Biochemist: The target is a STAS domain-containing protein from Amycolatopsis: MVPQPRSADHPLTGWPTAGGHMSLRVHSPAAGTLLVEVTGEIDLGTARRLDRVLQDRVHPELAELVIDLDRVTFFSVAGLNSLLRAQLLADSAGAHLTVDAGRSQAVRRLFTLLPTDFDSVANVRPVP

The starting nanobody, numbered sequentially like the target, is: EVQLVESGGGLVQAGGSLRLSCVASGITLEDNYTAWYRQPPGNERDWVATILDEYTKYADSVKGRFTVSRDNAKNTLYLQMNSLEPEDTATYYCWDLQGNIWGQGTLVTVSS

Co-folded model of the target and the binder:
């Protein structure tokens, strides 16, 4: 079971919390390369922000898209759907997607729950 | 409770067509990665087709012959299979990422 964001389970407030605990840094470290560094929690709300950033930034002239998840502390099915959208978006633009889980155990743990033949359909499994 | 129920399988001659359905309950297929897989007799399960949003992707062996689609109002995933070949004989399963669950499968037999 992937841990849920604690703040999303607090009924006492208009808790600002699960969607507010993700930050993105977007770089172009080389021509034709987009690097997106994600920090914090990827839940349903924050995944939509990631999706929007990717939709806005991935163009047919892009050659490489790198999504760095090293500092991700919570990673849900919504996050995996975002990576799959990113793969499909990159495919349509002719770009190569690399997903780097780094040291994020949250990301690596979610991937252990998937069917062993999942990778035959989508190349979103993090690099070693 | 989450359930996926496949239907539409059967016996068909080579060159024929079938449409498979997968009705989901307890989850919403819209905005979620869903896929068709198949398991030929005595073999491992193989990926067939995927849909996420408006994007679709197909295994090379079925490109141009199979079409995956989704009806969000009916929460149903479809696989239209045309120009069927004996090698398409398999039990077909739908799979949903959100529930991480398989249906019970529907058998397709393509006779030569």
């Amino acid at each position: 079971m992937v841990p849920q964001p604690r703040s999303a389970d607090h009924p006492l407030t208009g808790w600002p919390t699960a969607g507010g605990h993700m930050s993105l840094r977007v770089h172009s470290p080389a021509a034709g390369t987009l690097l997106v560094e994600v920090t914090g929690e990827i839940d349903l709300g924050t995944a939509r922000r990631l999706d929007r950033v990717l939709q806005d930034r991935v163009h047919p002239e892009l050659a490489e898209l790198v999504i760095d998840l090293d500092r991700v502390t919570f990673f849900s099915v919504a996050g995996l759907n975002s990576l799959l959208r990113a793969q499909l978006l990159a495919d349509s633009a002719g770009a190569h997607l690399t997903v780097d889980a780094g040291r994020s155990q949250a990301v690596r743990r979610l991937f252990t729950l998937l069917p062993t033949d999942f990778d035959s359909v989508a190349n979103v499994r993090p690099v070693p | 409770e989450v359930q996926l129920v496949e239907s539409g399988g059967g016996l068909v001659q080579a060159g024929g067509s079938l449409r498979l359905s997968c009705v989901a309950s307890g989850i919403t297929l819209e905005d979620n990665y869903t896929a068709w897989y198949r398991q030929p007799p005595g073999n491992e399960r193989d990926w067939v087709a995927t849909i996420l949003d408006e994007y679709t992707k197909y295994a090379d062996s079925v490109k141009g012959r199979f079409t995956v689609s989704r009806d969000n109002a009916k929460n149903t995933l479809y696989l239209q299979m045309n120009s069927l070949e004996p090698e398409d004989t398999a039990t077909y399963y739908c799979w949903d990422l959100q529930g991480n669950i398989w249906g019970q499968g529907t058998l397709v037999t393509v006779s030569s």

Structural biologist: All the structures and outcomes here are computed predictions, plausible but never verified by measurement.

Biochemist: The first trial changes the binder's Asn32 to Leu in CDR1 and Leu52 to Trp in CDR2. Asn32 hydrogen-bonds to the target's Asn81, while Leu52 rests against Leu84, Arg85 and Leu88. Is this bad news for predicted binding?

Structural biologist: Yes, very bad news, so the starting design remains the parent, the best so far. No reliable binding arrangement emerges. Leucine cannot make that hydrogen bond, and tryptophan may crowd the target's helix, but either swap could be responsible.

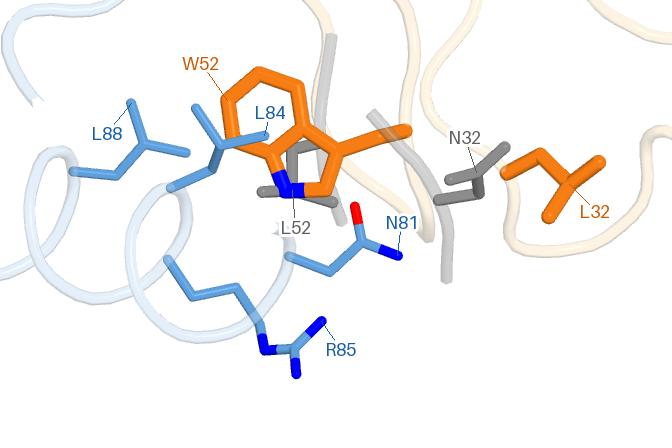
Leu52 to Trp and Asn32 to Leu, with old side chains in gray, new ones in orange, and target residues Asn81, Leu84, Arg85 and Leu88 in blue. In every panel, a dashed line is a polar contact in that particular model; a bond that most other predictions lack is treated as absent in the text.

Biochemist: Next come Asn32 to Trp, again replacing the partner of the target's Asn81, and Tyr55 to Ile, at a CDR2 position touching the target's Leu88. Might this variant be expected to bind more poorly?

Structural biologist: No, it should bind far better, and it becomes the parent. Trp32 lies across the target's Val77, Ala78 and Asn81, Ile55 still touches Leu88, and the backbone of the binder's Asp31 gains a hydrogen bond to Asn81. The broad ring plausibly buries more nonpolar surface, though neither swap is tested alone.

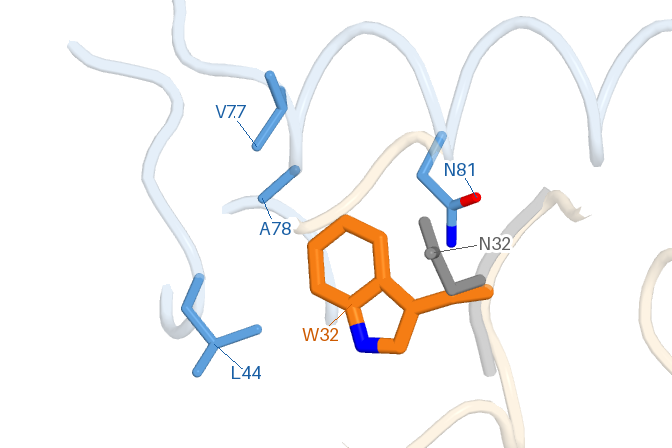
Asn32 to Trp beside target residues Leu44, Val77, Ala78 and Asn81.

Biochemist: Take Asp31 to Met with Leu97 to Asp. Asp31 bonds through its backbone to the target's Asn81 and Arg85, and Leu97, in CDR3, contacts Val77, Leu80 and Asn81. Does the pair strengthen or weaken the modelled complex?

Structural biologist: It weakens it greatly, leaving no trustworthy placement. Methionine could in principle keep the backbone bonds, so I suspect the cost of burying a charge against valine and leucine. The two effects cannot be separated, however.

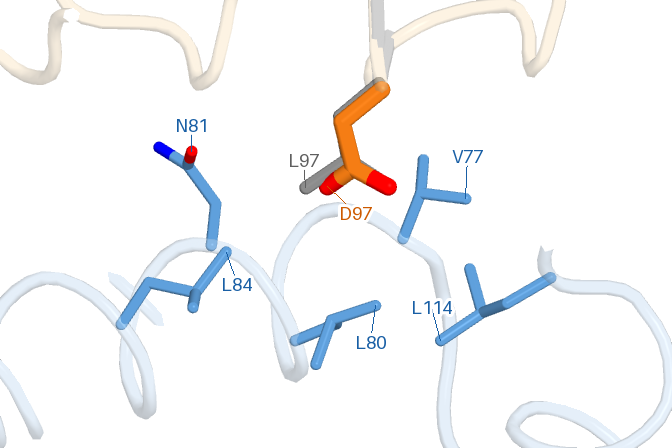
Leu97 to Asp, laid onto the earlier design's pose, with target residues Val77, Leu80, Asn81, Leu84 and Leu114.

Biochemist: Now Ile55 to Tyr, beside the target's Leu88, accompanies Leu97 to Phe, at the contact with Val77, Leu80 and Asn81. How does that fare against the parent in the predictions?

Structural biologist: It fares far worse, and its position on the target is uncertain. The starting design accommodated Tyr55, which casts more suspicion on Phe97, whose rigid ring may not fit where leucine does.

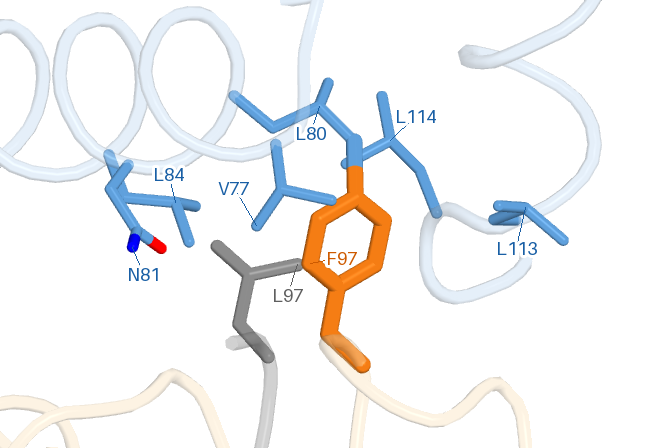
Leu97 to Phe among target residues Val77, Leu80, Asn81, Leu84, Leu113 and Leu114.

Biochemist: The binder's Trp95, in CDR3, leans on the target's Leu114, Pro115 and Phe118. Is the Trp95 to Ala variant a stronger predicted binder than the parent?

Structural biologist: No, much weaker, with no convincing complex. A methyl group cannot cover what the indole ring covers, so this single swap probably strips out a central hydrophobic contact.

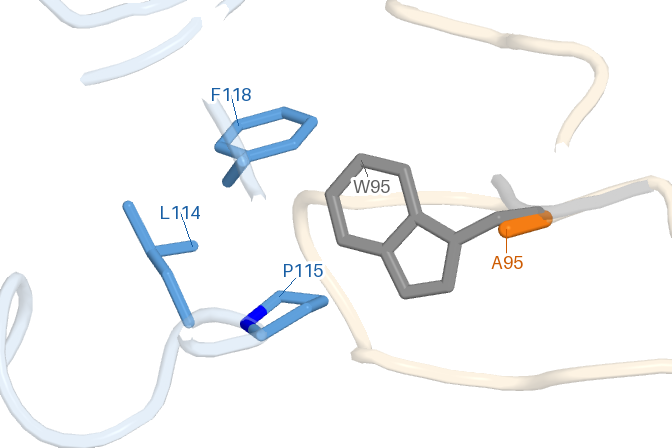
Trp95 to Ala, laid onto the earlier design's pose, with target residues Leu114, Pro115 and Phe118.

Biochemist: Leu52 to Val shortens the side chain that meets the target's Leu84, Arg85 and Leu88. Does that spell trouble for predicted binding?

Structural biologist: Yes, serious trouble: the binder finds no dependable pose. Valine is also hydrophobic, but it is a carbon shorter and branches next to the backbone. This spot seems to need leucine's particular shape and reach.

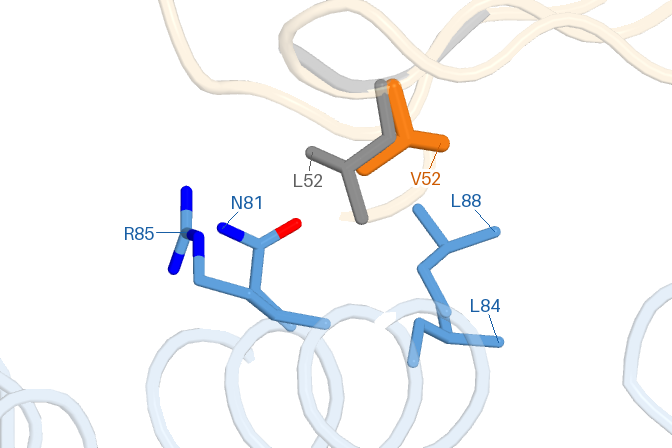
Leu52 to Val, laid onto the earlier design's pose, with target residues Asn81, Leu84, Arg85 and Leu88.

Biochemist: Asn100, in the binder's CDR3, hydrogen-bonds to the backbone of the target's Leu113. Would you expect poorer binding from Asn100 to Lys?

Structural biologist: Yes, much poorer binding is expected, and no clear docking arrangement appears. A positive charge may sit badly beside this largely nonpolar part of the target, though there are no reliable contacts to confirm it.

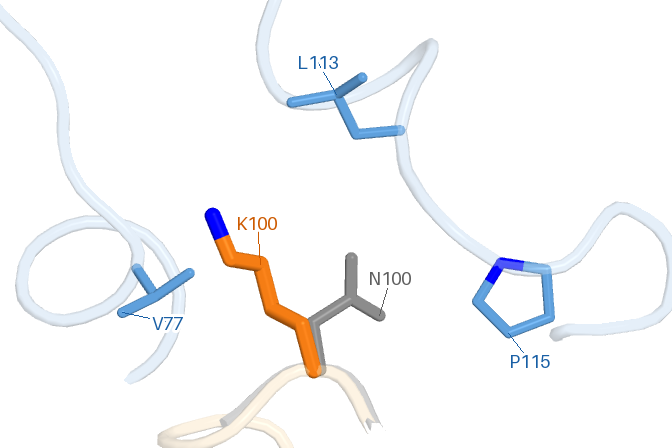
Asn100 to Lys, laid onto the earlier design's pose, with target residues Val77, Leu113 and Pro115.

Biochemist: In CDR2, Asp53 forms a salt bridge with the target's Arg85, and Ile55 touches Leu88. Do Asp53 to Glu and Ile55 to Asn tighten or loosen the predicted complex?

Structural biologist: Neither, so the parent stays. Glu53 keeps the salt bridge and also lies against Arg85, while Asn55 still reaches Leu88. The binder's framework Tyr37 loses contact with the target's Asp117. Keeping the negative charge may be enough at 53, and 55 looks tolerant.

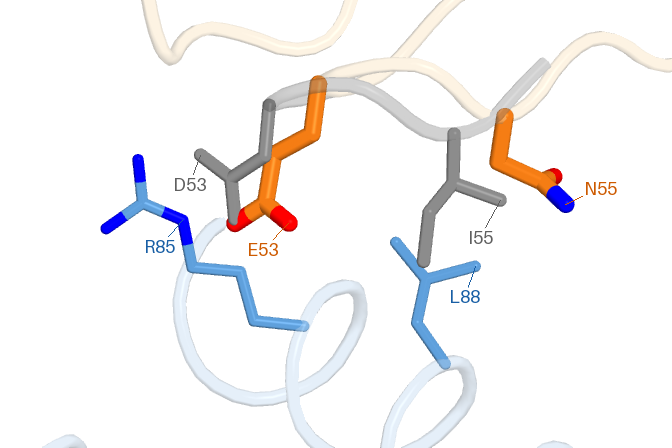
Asp53 to Glu and Ile55 to Asn with target residues Arg85 and Leu88.

Biochemist: Asn100 to Gln lengthens the amide that bonds to the backbone of the target's Leu113. How does its predicted binding compare with the parent's?

Structural biologist: It fares better and is carried forward. Gln100 trades that bond for contact with the target's Val77. The binder's Tyr37 meets Pro115 and its Lys57 gains a hydrogen bond to the Val121 backbone, while Trp95 leaves Phe118. The benefit may come from this wider resettling as much as from glutamine itself.

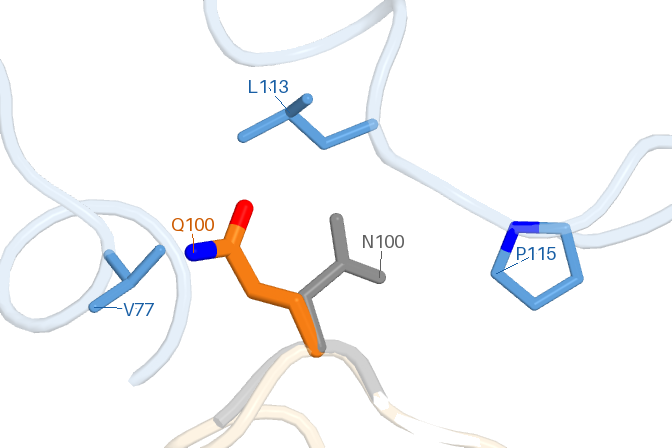
Asn100 to Gln with target residues Val77, Leu113 and Pro115.

Biochemist: The next trial pairs Leu52 to Phe, at the target's Leu84, Arg85 and Leu88, with Leu97 to Ile, at Val77, Leu80 and Asn81. Is this predicted to be a stronger binder?

Structural biologist: No, far weaker. Phe52 keeps its neighbors and adds Asn81, while Ile97 loses Val77. Elsewhere, Trp32 reaches the target's Leu44 and Trp95 regains Phe118, but the new Tyr37 and Lys57 contacts disappear. Either altered shape might spoil the fit, and added contacts evidently do not ensure improvement.

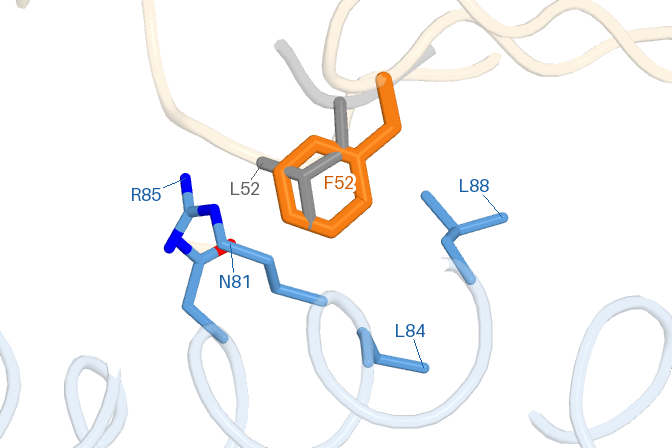
Leu52 to Phe against target residues Asn81, Leu84, Arg85 and Leu88.

Biochemist: What about Leu97 to Phe alone, where leucine meets the target's Val77, Leu80 and Asn81? Is that bad news for the modelled binding?

Structural biologist: Yes, it is a large setback, with no credible pose. This time the phenylalanine is isolated as the cause. The site probably selects for shape as well as hydrophobicity.

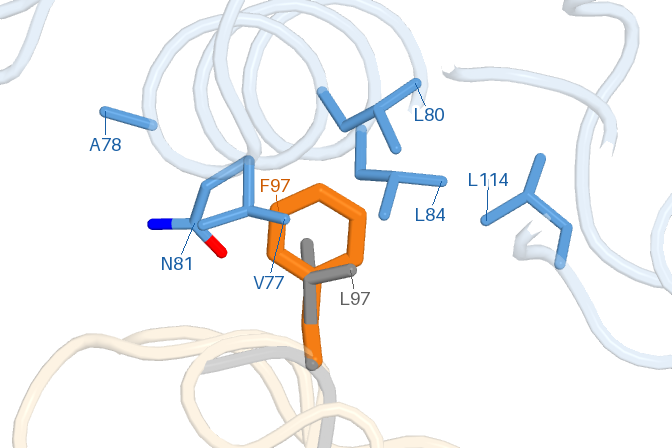
Leu97 to Phe, laid onto the earlier design's pose, with target residues Val77, Ala78, Leu80, Asn81, Leu84 and Leu114.

Biochemist: In CDR2, Thr50 only grazes the target's Val121, and Ile55 contacts Leu88. Should Thr50 to Met with Ile55 to Tyr be expected to bind less well?

Structural biologist: No, it should bind better, and both swaps enter the parent. Met50 and Tyr55 both press on Leu88, although Lys57 loses its hydrogen bond to the Val121 backbone. The long, flexible methionine may fill space that threonine leaves empty, but the credit belongs to the pair.

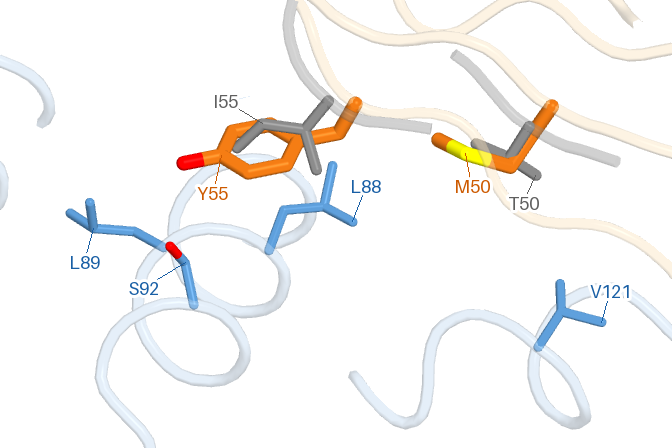
Thr50 to Met and Ile55 to Tyr with target residues Leu88, Leu89, Ser92 and Val121.

Biochemist: Asp53 to Trp replaces the salt-bridge partner of the target's Arg85. Does it strengthen or weaken the computed complex?

Structural biologist: It weakens it sharply. Trp53 lies against Arg85, but the salt bridge is gone, as is the backbone hydrogen bond from the binder's Asp31 to that arginine. Since glutamate was tolerated here, the negative charge is probably what matters.

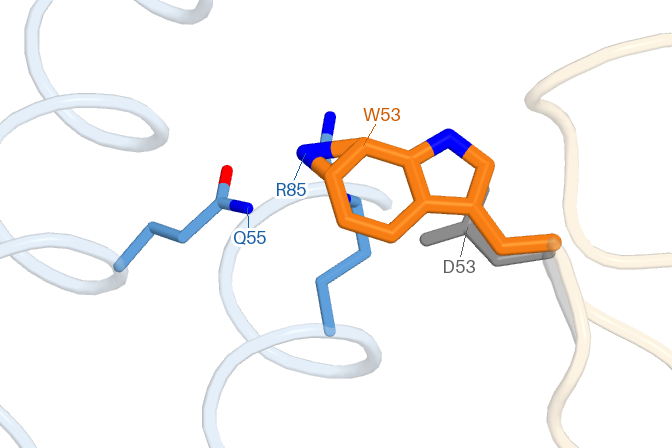
Asp53 to Trp with target residues Gln55 and Arg85.

Biochemist: Gln98, in the binder's CDR3, just brushes the target's Val77. How is Gln98 to Glu predicted to fare?

Structural biologist: About equally, so the parent keeps glutamine. Glu98 is just as peripheral to Val77, and its charge probably stays in solvent, neither helping nor hurting.

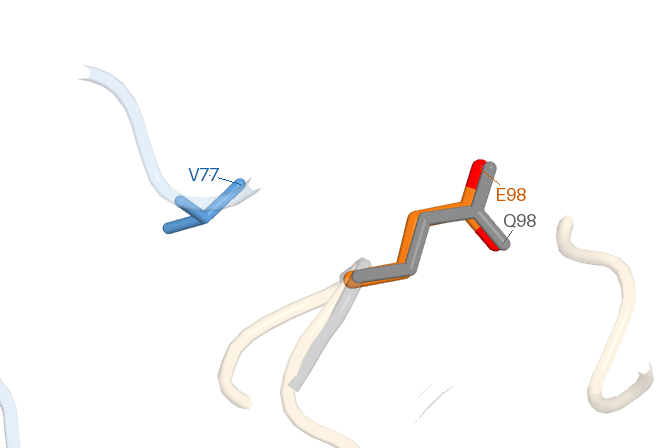
Gln98 to Glu near target residue Val77.

Biochemist: Gln100 to Asn restores the original residue where glutamine now touches the target's Val77. Is that a stronger binder than the parent in the predictions?

Structural biologist: Yes, stronger, and it becomes the parent. The binder shifts, leaving Asn100 only skimming the target's Leu114 and Pro126. The binder's Tyr33 gains a hydrogen bond to the Ala122 backbone and contact with Val124, and Tyr37 bonds to the Val124 backbone. Tyr33 leaves Phe118, while Trp95 and Trp102 leave Pro115. Asparagine's own contacts do not explain the gain. The preferred amide apparently depends on the pose and on CDR2, which has changed since glutamine won.

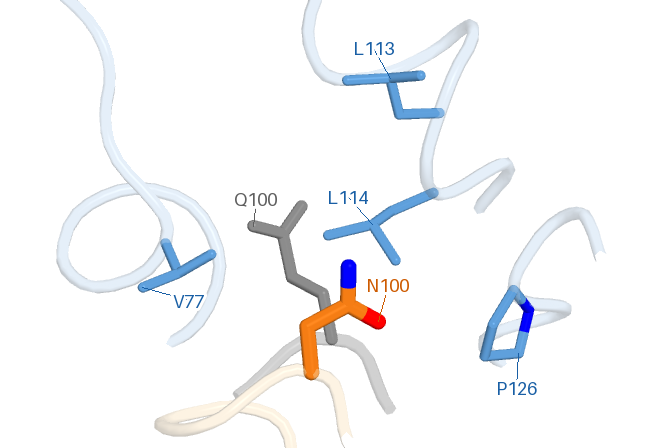
Gln100 to Asn with target residues Val77, Leu113, Leu114 and Pro126.

Biochemist: Tyr33, in CDR1, touches the target's Leu84 and Val124, bonds to the Ala122 backbone, and uses its own backbone to bond to Asn81. Is Tyr33 to Ala bad news for predicted binding?

Structural biologist: Yes, it is far worse. Ala33 keeps only the Asn81 bond, and the pose moves. The binder's Tyr37 loses Val124 and Pro126, and Tyr55 loses Ser92. New contacts with the target's Asp117, Ser120 and Val121 do not compensate. The tyrosine probably braces the target's helix and loop together.

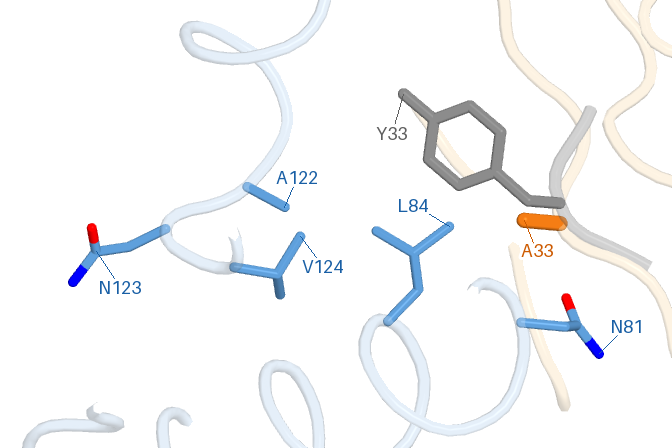
Tyr33 to Ala with target residues Asn81, Leu84, Ala122, Asn123 and Val124.

Biochemist: Consider Leu52 to Ile with Lys57 to Arg, both in CDR2. Leu52 contacts the target's Leu84, Arg85 and Leu88, while Lys57 touches Leu88 and Val121 and forms a salt bridge with Asp91. Might binding be expected to suffer?

Structural biologist: Yes, much poorer binding is expected, and the parent stands. Ile52 loses Leu84, and Arg57 keeps Asp91 and Leu88 but loses Val121. The binder shifts, returning Trp95 to Phe118 and Trp102 to Pro115, and breaking the Tyr33 and Tyr37 bonds to the target's loop. Isoleucine branches early, like valine, so it is a plausible culprit, though arginine may contribute.

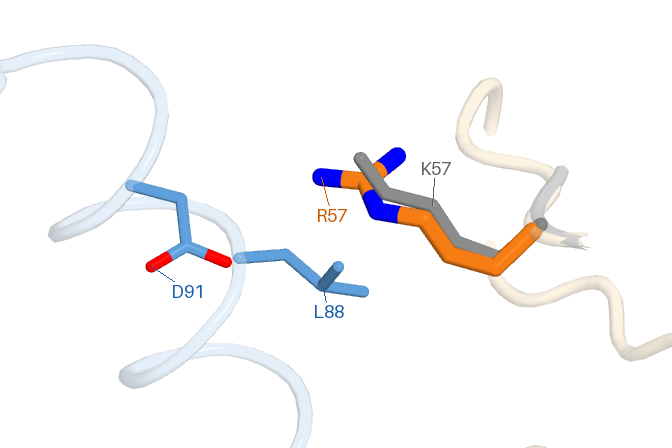
Lys57 to Arg, with the old binder laid onto the new pose, beside target residues Leu88 and Asp91.

Biochemist: Which design comes out best overall?

Structural biologist: The one carrying Asn32 to Trp and Thr50 to Met, with positions 55 and 100 back at their starting residues. It is predicted to bind far better than the starting design, with a confidently modelled interface: EVQLVESGGGLVQAGGSLRLSCVASGITLEDWYTAWYRQPPGNERDWVAMILDEYTKYADSVKGRFTVSRDNAKNTLYLQMNSLEPEDTATYYCWDLQGNIWGQGTLVTVSS

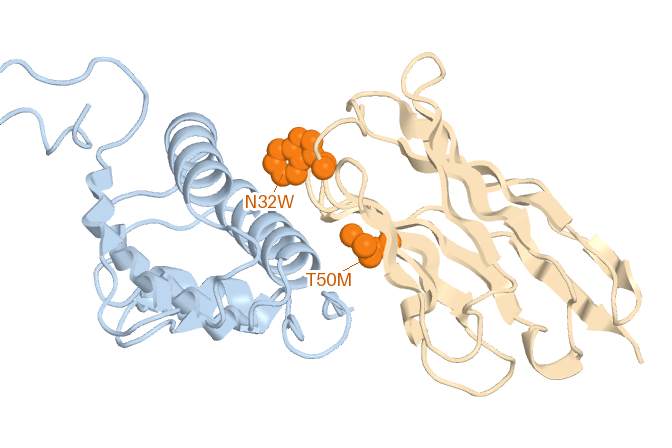
The whole final complex, with the target pale blue, the binder pale orange, and side chains that differ from the start as orange spheres.

Biochemist: So what does this target want from a binder?

Structural biologist: The predictions favor well-fitted hydrophobic side chains along its helical face: Trp32 over Val77 and Ala78, Leu97 against Val77 and Leu80, and Leu52 against Leu84 and Leu88. Met50 and Tyr55 add cover on Leu88, although they, like Trp32, only improved designs as part of paired swaps.

They also favor aromatics facing the target's loops. Tyr33 and Tyr37 hydrogen-bond to the backbone at Ala122 and Val124, while Trp95 covers Leu114, Val124 and Pro126. Polar anchors complete the fit: an acid at the binder's position 53 for Arg85, Lys57 for Asp91, and the backbones of Asp31 and Tyr33 for Asn81.

Positions 55 and 98 appear forgiving, and 100 suits a neutral amide whose best length depends on context. The predictions argue against shrinking Tyr33 or Trp95, removing the charge at 53, putting lysine at 100, or replacing Leu52 or Leu97, even with another hydrophobic residue.